Side-chain swaps in a minibinder modelled against VpsT

This site on VpsT, a transcriptional regulator from Moritella, posed a mixed chemical problem. Aromatic and aliphatic side chains lay among charged residues and exposed loop backbone, so a binder had to cover nonpolar surface without leaving buried polar groups unpaired. All structures and binding outcomes described here were computed rather than measured.

Target sequence: MSDYPNVVLLSQPSLQVATLVSCLRAKLDIPVQQLREVAEVERISIDDNLLLLVDTDNLSAISQEQLKNKLKQYHGMFRLALINLSDDTTMENISTWPSIFGVFNKRDELDVVCKGIQKITEGEFWMPRRTLSSLISIYRSTKAVDLDRKPELTTREQEILRQLMTGSSNLEIADTLYVSEHTIKSHLYNVFKKIKVKNRLQAVSWAKENLI

Starting 75-residue binder: MRETVARVLDFVQEQADRHEDPDEPLASPSVGELMFRIQAILALGGSPEAERRLVAALERAREDAAARRAASGEQ

Backbone model:
Amino acid sequence: MSDYPNVVLLSQPSLQVATLVSCLRAKLDIPVQQLREVAEVERISIDDNLLLLVDTDNLSAISQEQLKNKLKQYHGMFRLALINLSDDTTMENISTWPSIFGVFNKRDELDVVCKGIQKITEGEFWMPRRTLSSLISIYRSTKAVDLDRKPELTTREQEILRQLMTGSSNLEIADTLYVSEHTIKSHLYNVFKKIKVKNRLQAVSWAKENLI
Amino acid sequence: MRETVARVLDFVQEQADRHEDPDEPLASPSVGELMFRIQAILALGGSPEAERRLVAALERAREDAAARRAASGEQ
């Protein structure tokens, strides 16, 4: 189900953007969904199949910050690339974008941008060596991130994990907490994403190591 | 985890340093996977499972890089 990622382009219309979209669609057979405003991002699925292309030349600084704030909770769960980057954009600004996988300068030729996007859809990273080295340096010096910190689980999410540790079924947990089984399934989905596990057994293992 | 992240960043830097043209993009699925996992750890925190997966990805990346060097005659 992932022959092609879901490619979404956030940009105002322009001849350059129309030509890029035509290249992706017609020459590389990559479907592209276009959005014009940050608010429209709420209508797309943010998951491992998403490649979000952000046109920084046509998005105000306020809109860019709004977008970054919306995307923070999904960091590491999708891929993002910046297009039409100006020469004076700092590496610090670039590094604040969640899930950054590629950067394309405003002056890059269409063929280079199109090829780079294709490579990102294939799971590759697209950054010049100098840009990547700068990003690595920023990642080494990031002191505000506690690499061993526990995810922030709500009190309710912690209680559900404790019930899982006792071997309780979703129905039994729902009965104990006076909620529907559907509600428990929804909480578990969110918990699994937060603690980055794929299934119930892994979640119990995580809970044993991370909850008392 | 800090040590594991540092080892991965060292490896990625080494792959970048092997490029002759500093402006030519580094394109590698192995590096892509490593950076994807590092970004998630930096944003959301780590876990023993995340560390195990990062180590496994690093070993695959090292094997791939070694195979490429053998095929090209590099040391």

Each mutant was built from and compared with the reference, meaning the best design so far, initially the starting binder.

With S28R, predicted affinity was about the same as that of the reference. Binder Ser28, in a loop, had hydrogen-bonded through its backbone to target Glu124, whereas arginine only grazed Glu124 and Phe125 and formed no salt bridge. Serine was retained.

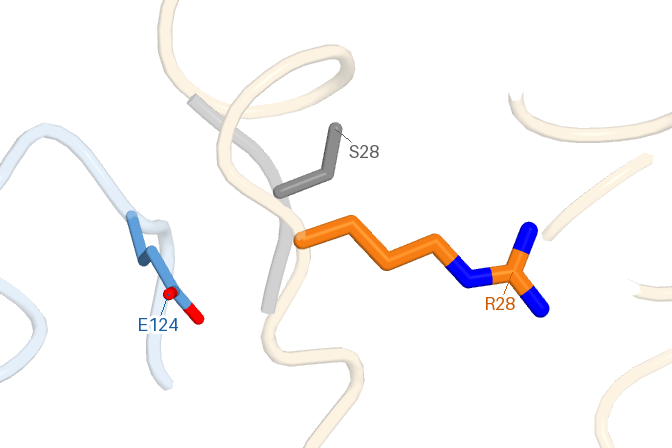
S28R is shown near target Glu124, with the old side chain gray, the new one orange and the target residue blue. Here and below, any dashes link polar atoms that lie close in one sampled model; the text counts only contacts that most of the models share.

The F36R mutant's predicted affinity increased. In binder helix 2, Phe36 had rested against target Gly76, Met77, Phe78, Arg79 and Phe101. Arginine kept only the Phe101 contact, while binder Met35 gained target Leu135 and binder Val5 lost target Leu147. These contacts did not readily explain the gain. The mutant became the reference.

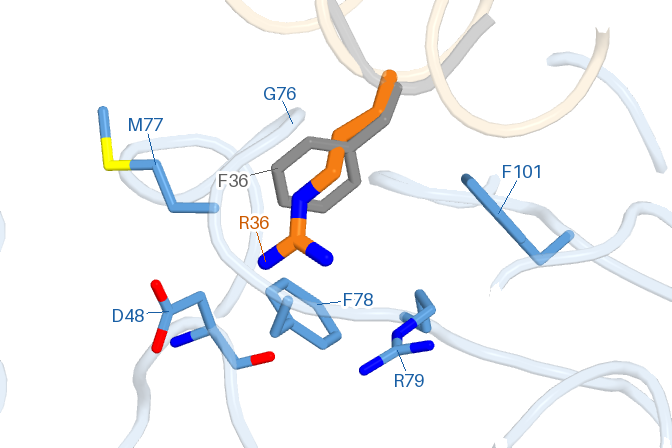
F36R is shown with target Gly76, Met77, Phe78, Arg79 and Phe101.

The binder was next modified through L26G, and its modelled affinity rose. Loop residue Leu26 gave up a backbone hydrogen bond to target Met127 and packing against Leu132. In exchange, binder Ala27 paired its backbone with that of target Phe125, and the backbone of binder Ala16 bonded to target Arg129. Glycine's flexibility may have let the loop settle more favorably. The swap was carried forward.

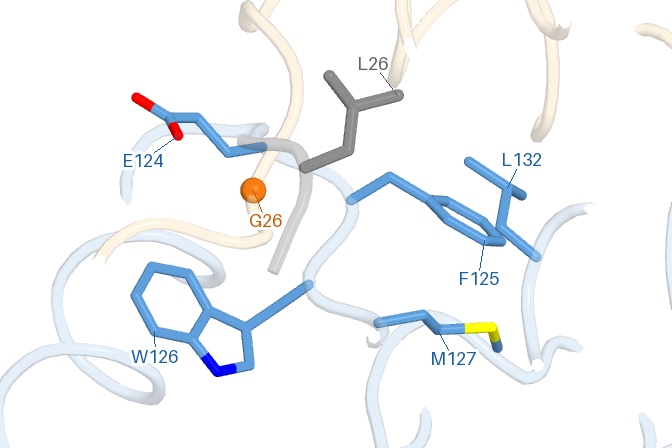
L26G is shown with target Phe125, Trp126, Met127 and Leu132.

For D17M, computed affinity was lower than the reference's. In binder helix 1, both side chains only brushed target Arg129, but binder Gln13 shifted its hydrogen bond from target Ser133 to Arg140. Removing a negative charge near Arg129 may also have cost some attraction. Aspartate stayed.

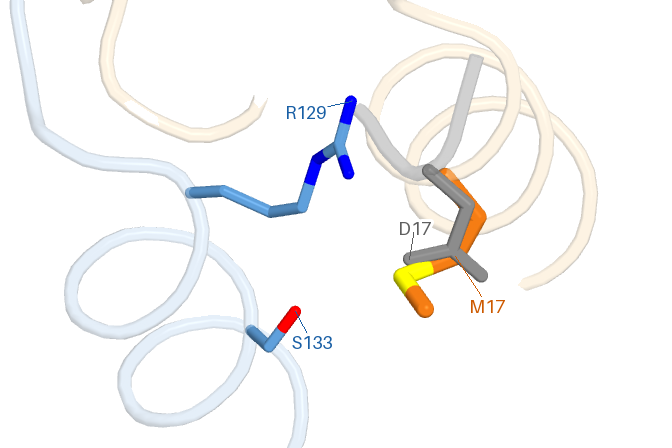
D17M is shown with target Arg129 and Ser133.

The G45Q mutant's predicted affinity decreased. Binder Gly45, in the loop after helix 2, had lightly touched target Leu147 and Arg149, and glutamine merely skimmed Arg149. The contacts offered little explanation, although the turn may have favored backbone angles most accessible to glycine. The reference was unchanged.

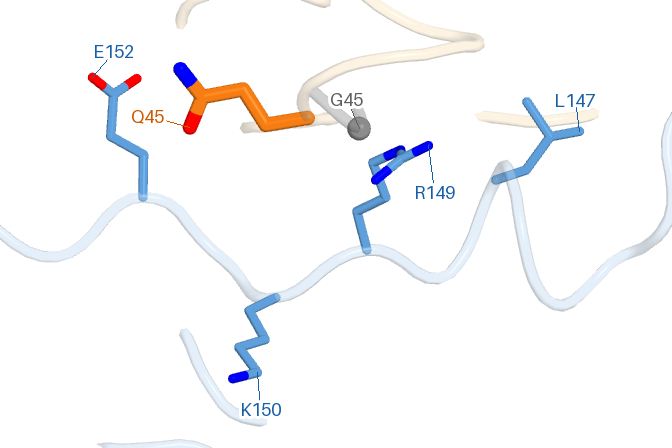
G45Q is shown with target Leu147, Arg149, Lys150 and Glu152.

When V5D, L44W and G45Q were applied together, expected affinity fell sharply, and no reliable bound arrangement emerged. In the reference, binder Val5 had no consistent target contact, while Leu44 lay against target Met77 and Lys194. Tryptophan may have crowded that spot, or aspartate may have destabilized helix 1. G45Q had been unfavorable alone, but the larger loss could not be assigned to one swap. None was kept.

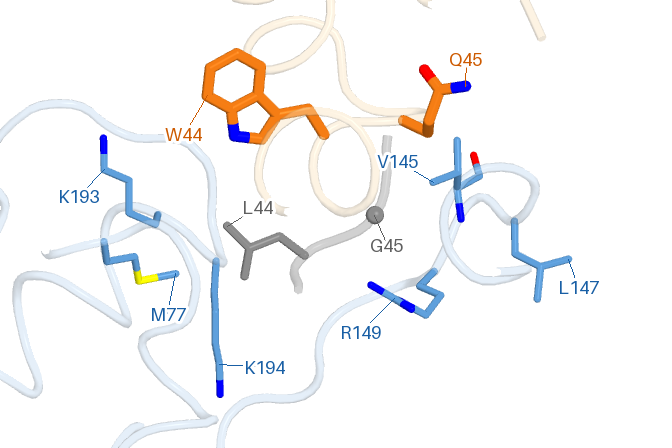
L44W and G45Q are overlaid on the reference pose, near target Met77, Leu147, Arg149 and Lys194.

With Q39T, predicted affinity was far lower than the reference's. From binder helix 2, Gln39 had packed against target His75, Ser99 and Tyr139 and hydrogen-bonded to both Tyr139 and the Ile100 backbone. Threonine made only glancing contacts and, though polar, was apparently too short to bridge those partners. Glutamine remained.

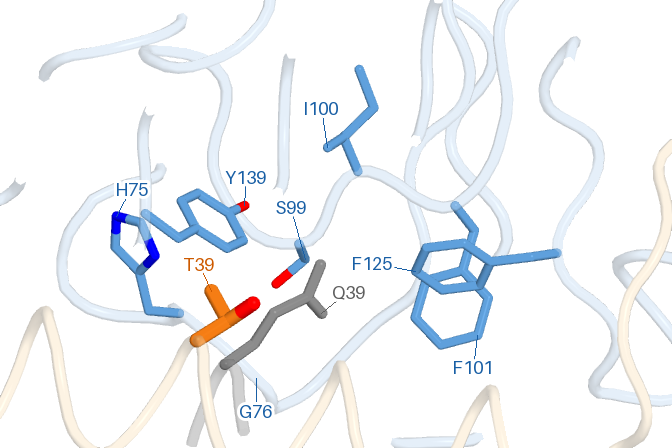
Q39T is shown with target His75, Ser99, Ile100 and Tyr139.

The R36E mutant's modelled affinity decreased. In the current reference, binder Arg36 donated a hydrogen bond to the backbone of target Gly76. Glutamate preserved packing against target Gly76 and Phe101 but lost that bond. A carboxylate cannot donate to a backbone carbonyl, which plausibly contributed to the decline. Arginine was retained.

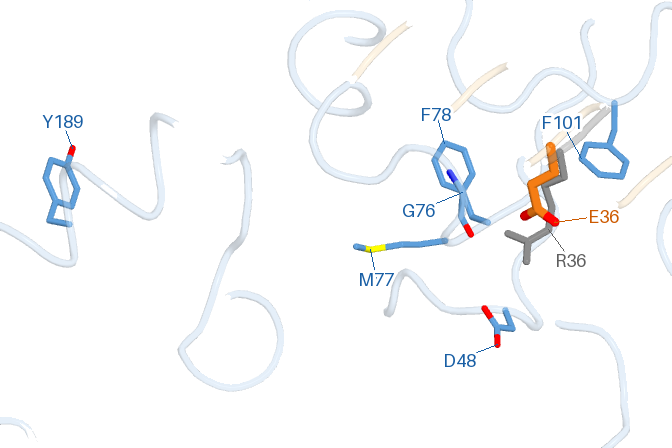
R36E is shown with target Asp48, Gly76 and Phe101.

The V12F swap was then made, and computed affinity fell steeply. In binder helix 1, Val12 had sat against target Ile136, and phenylalanine reached Phe125 as well. However, binder Gln13 lost its packing against target Ser133 and Ile136, and binder Ala16 lost its bond to target Arg129. The bulky ring probably disturbed the seating of the helix. Valine stayed.

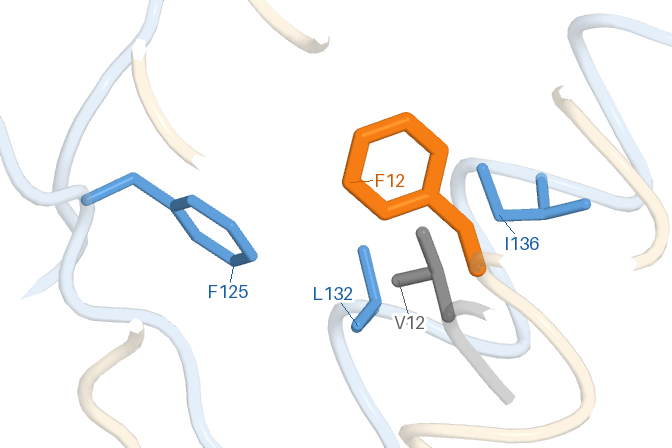
V12F is shown with target Phe125, Leu132 and Ile136.

For the mutant combining A27L, P29R and A40M, predicted affinity was higher than the reference's. Binder Leu27 preserved the backbone bond to target Phe125, and binder Arg29 kept proline's contact with target Gly123 but not Glu124. In helix 2, where Ala40 had scarcely reached the target, Met40 lay against target Gly76, Ser205 and Glu209. Binder Glu24 also gained a salt bridge to target Lys115, although backbone bonds to target Arg129 were lost. The wider coverage may have helped, but no swap was tested alone. All three entered the reference.

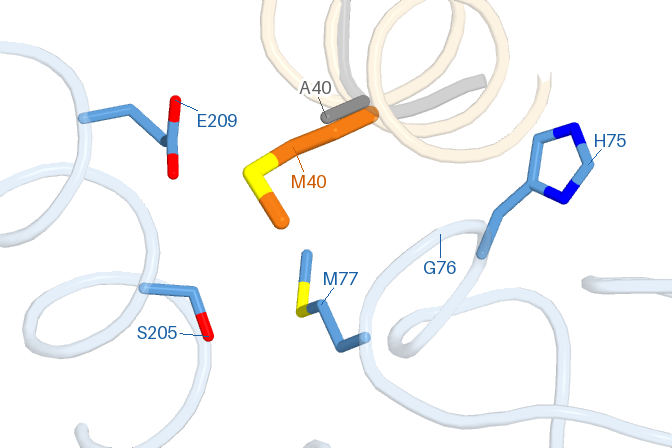
A40M is shown with target Gly76, Ser205 and Glu209.

The expected affinity of the M35K, S47Y and E49H mutant decreased greatly, and the binder could not be placed with confidence. Binder Met35 had lain against target Phe125 and Tyr139, while binder Ser47 hydrogen-bonded to target Asn210 and binder Glu49 packed against it. Burying lysine's charge in the aromatic patch was a plausible cause, though inseparable from the other swaps. The reference stood.

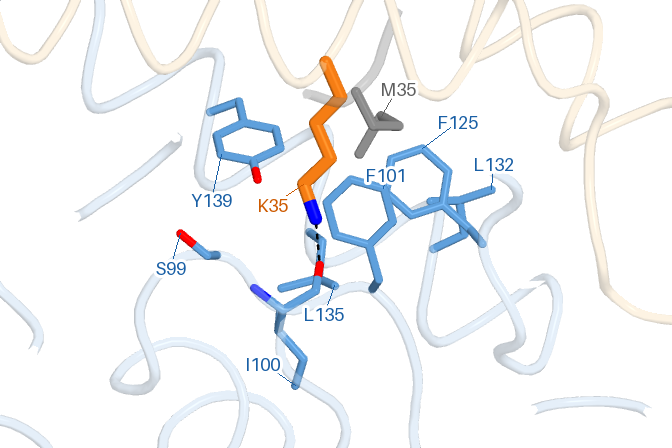
M35K is shown with target Phe125, Leu132, Leu135 and Tyr139.

The binder was modified through A6E, M40H and R53L, and its predicted affinity held roughly steady. Binder Glu6 formed a salt bridge with target Arg140, which alanine had only grazed. Binder His40 lost packing against target Gly76, kept Ser205 and Glu209, and bonded to the Ser205 backbone. In helix 3, binder Leu53 still touched target Glu209 but lacked arginine's bonds to the backbone of Lys208, Glu209 and Leu211. Gains and losses may have cancelled, and the swaps were not adopted.

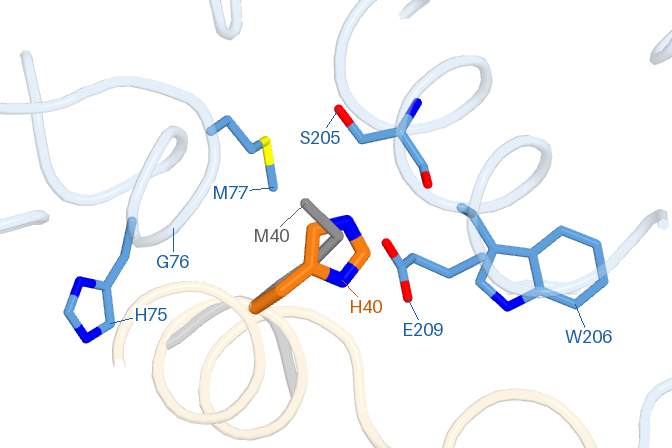
M40H is shown with target Gly76, Ser205, Trp206 and Glu209.

With Q39V, modelled affinity was lower than the reference's. Valine packed against target His75, Gly76 and Tyr139 but could not reproduce glutamine's hydrogen bonds, and binder Ile38 lost contact with target Tyr139. As with threonine, a short branched side chain seemed a poor substitute for the longer amide. Glutamine was kept.

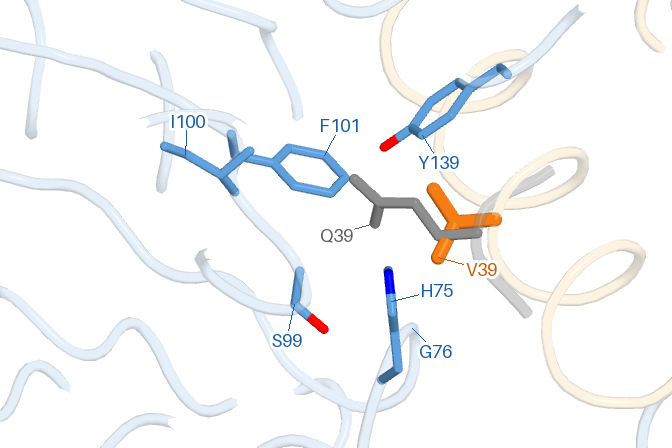
Q39V is shown with target His75, Gly76, Ile100 and Tyr139.

The computed affinity of the I38R, L42R and P48K mutant decreased sharply, and the binder shifted on the target. Binder Ile38 and Leu42 had both covered target Tyr139. Arg38 still touched it, but Arg42 moved to target His75, and binder Gln39 lost its bond to Tyr139. Binder position 48 went from slight contact with target Arg149 to no steady contact. The added charges probably suited the area around Tyr139 poorly, although individual effects were unresolved. The mutant was set aside.

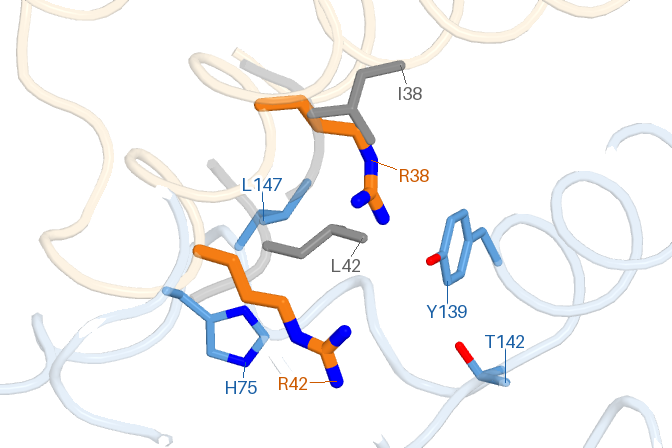
L42R and I38R are shown with target His75, Tyr139, Thr142 and Leu147.

When R36H, S47V and E49R were introduced, predicted affinity fell. Binder His36 kept its packing and bonded to the target Gly76 backbone, but lacked the salt bridge to target Glu209 that Arg36 made in this reference. Binder Val47 replaced serine's hydrogen bond to target Asn210 with packing, while binder Arg49 gained a bond to that residue's backbone. The lost polar interactions may have outweighed the new ones. None of these swaps was retained.

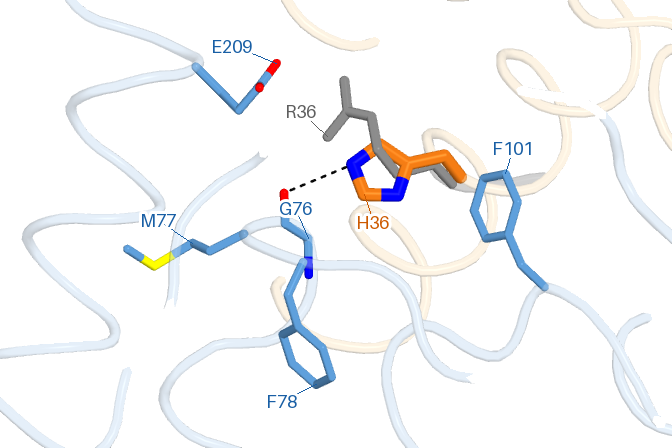
R36H is shown with target Gly76, Phe101 and Glu209.

The best design in the series carried L26G, A27L, P29R, F36R and A40M. It ranked far above the start in predicted binding, and its interface was modelled with confidence.

Final sequence: MRETVARVLDFVQEQADRHEDPDEPGLSRSVGELMRRIQMILALGGSPEAERRLVAALERAREDAAARRAASGEQ

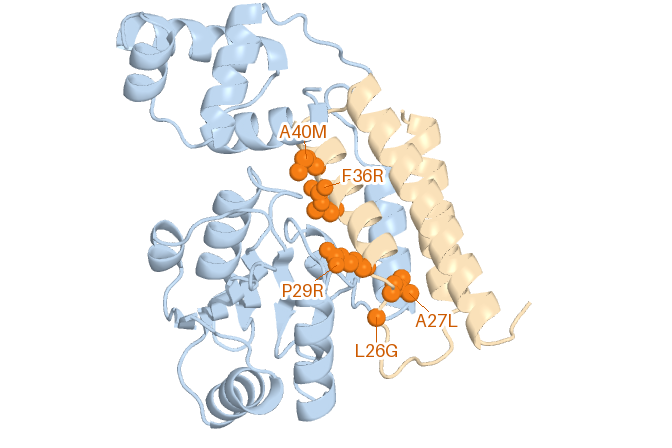
The final complex is shown with the target pale blue, the binder pale orange and the side chains that differ from the start as orange spheres.

Overall, the predictions favored a nonpolar center, with binder Leu9 and Val12 against target Ile136, and binder Met35, Ile38 and Leu42 around target Tyr139. Single swaps supported a long hydrogen-bonding amide at binder position 39, a compact side chain at 12, arginine at 36, aspartate at 17 and glycine at 26 and 45. Support for Met35, Ile38, Met40, Leu42 and Leu44 came only from combined swaps and modelled contacts. Around the center, the favored binder paired its Leu27 backbone with target Phe125, set acidic residues against target Lys115, Arg129 and Arg140, and placed arginines near target Glu209. The predictions disfavored shortening Gln39, an aromatic ring at 12, reversing the charge at 36 and, less certainly, adding charge at 35, 38 or 42.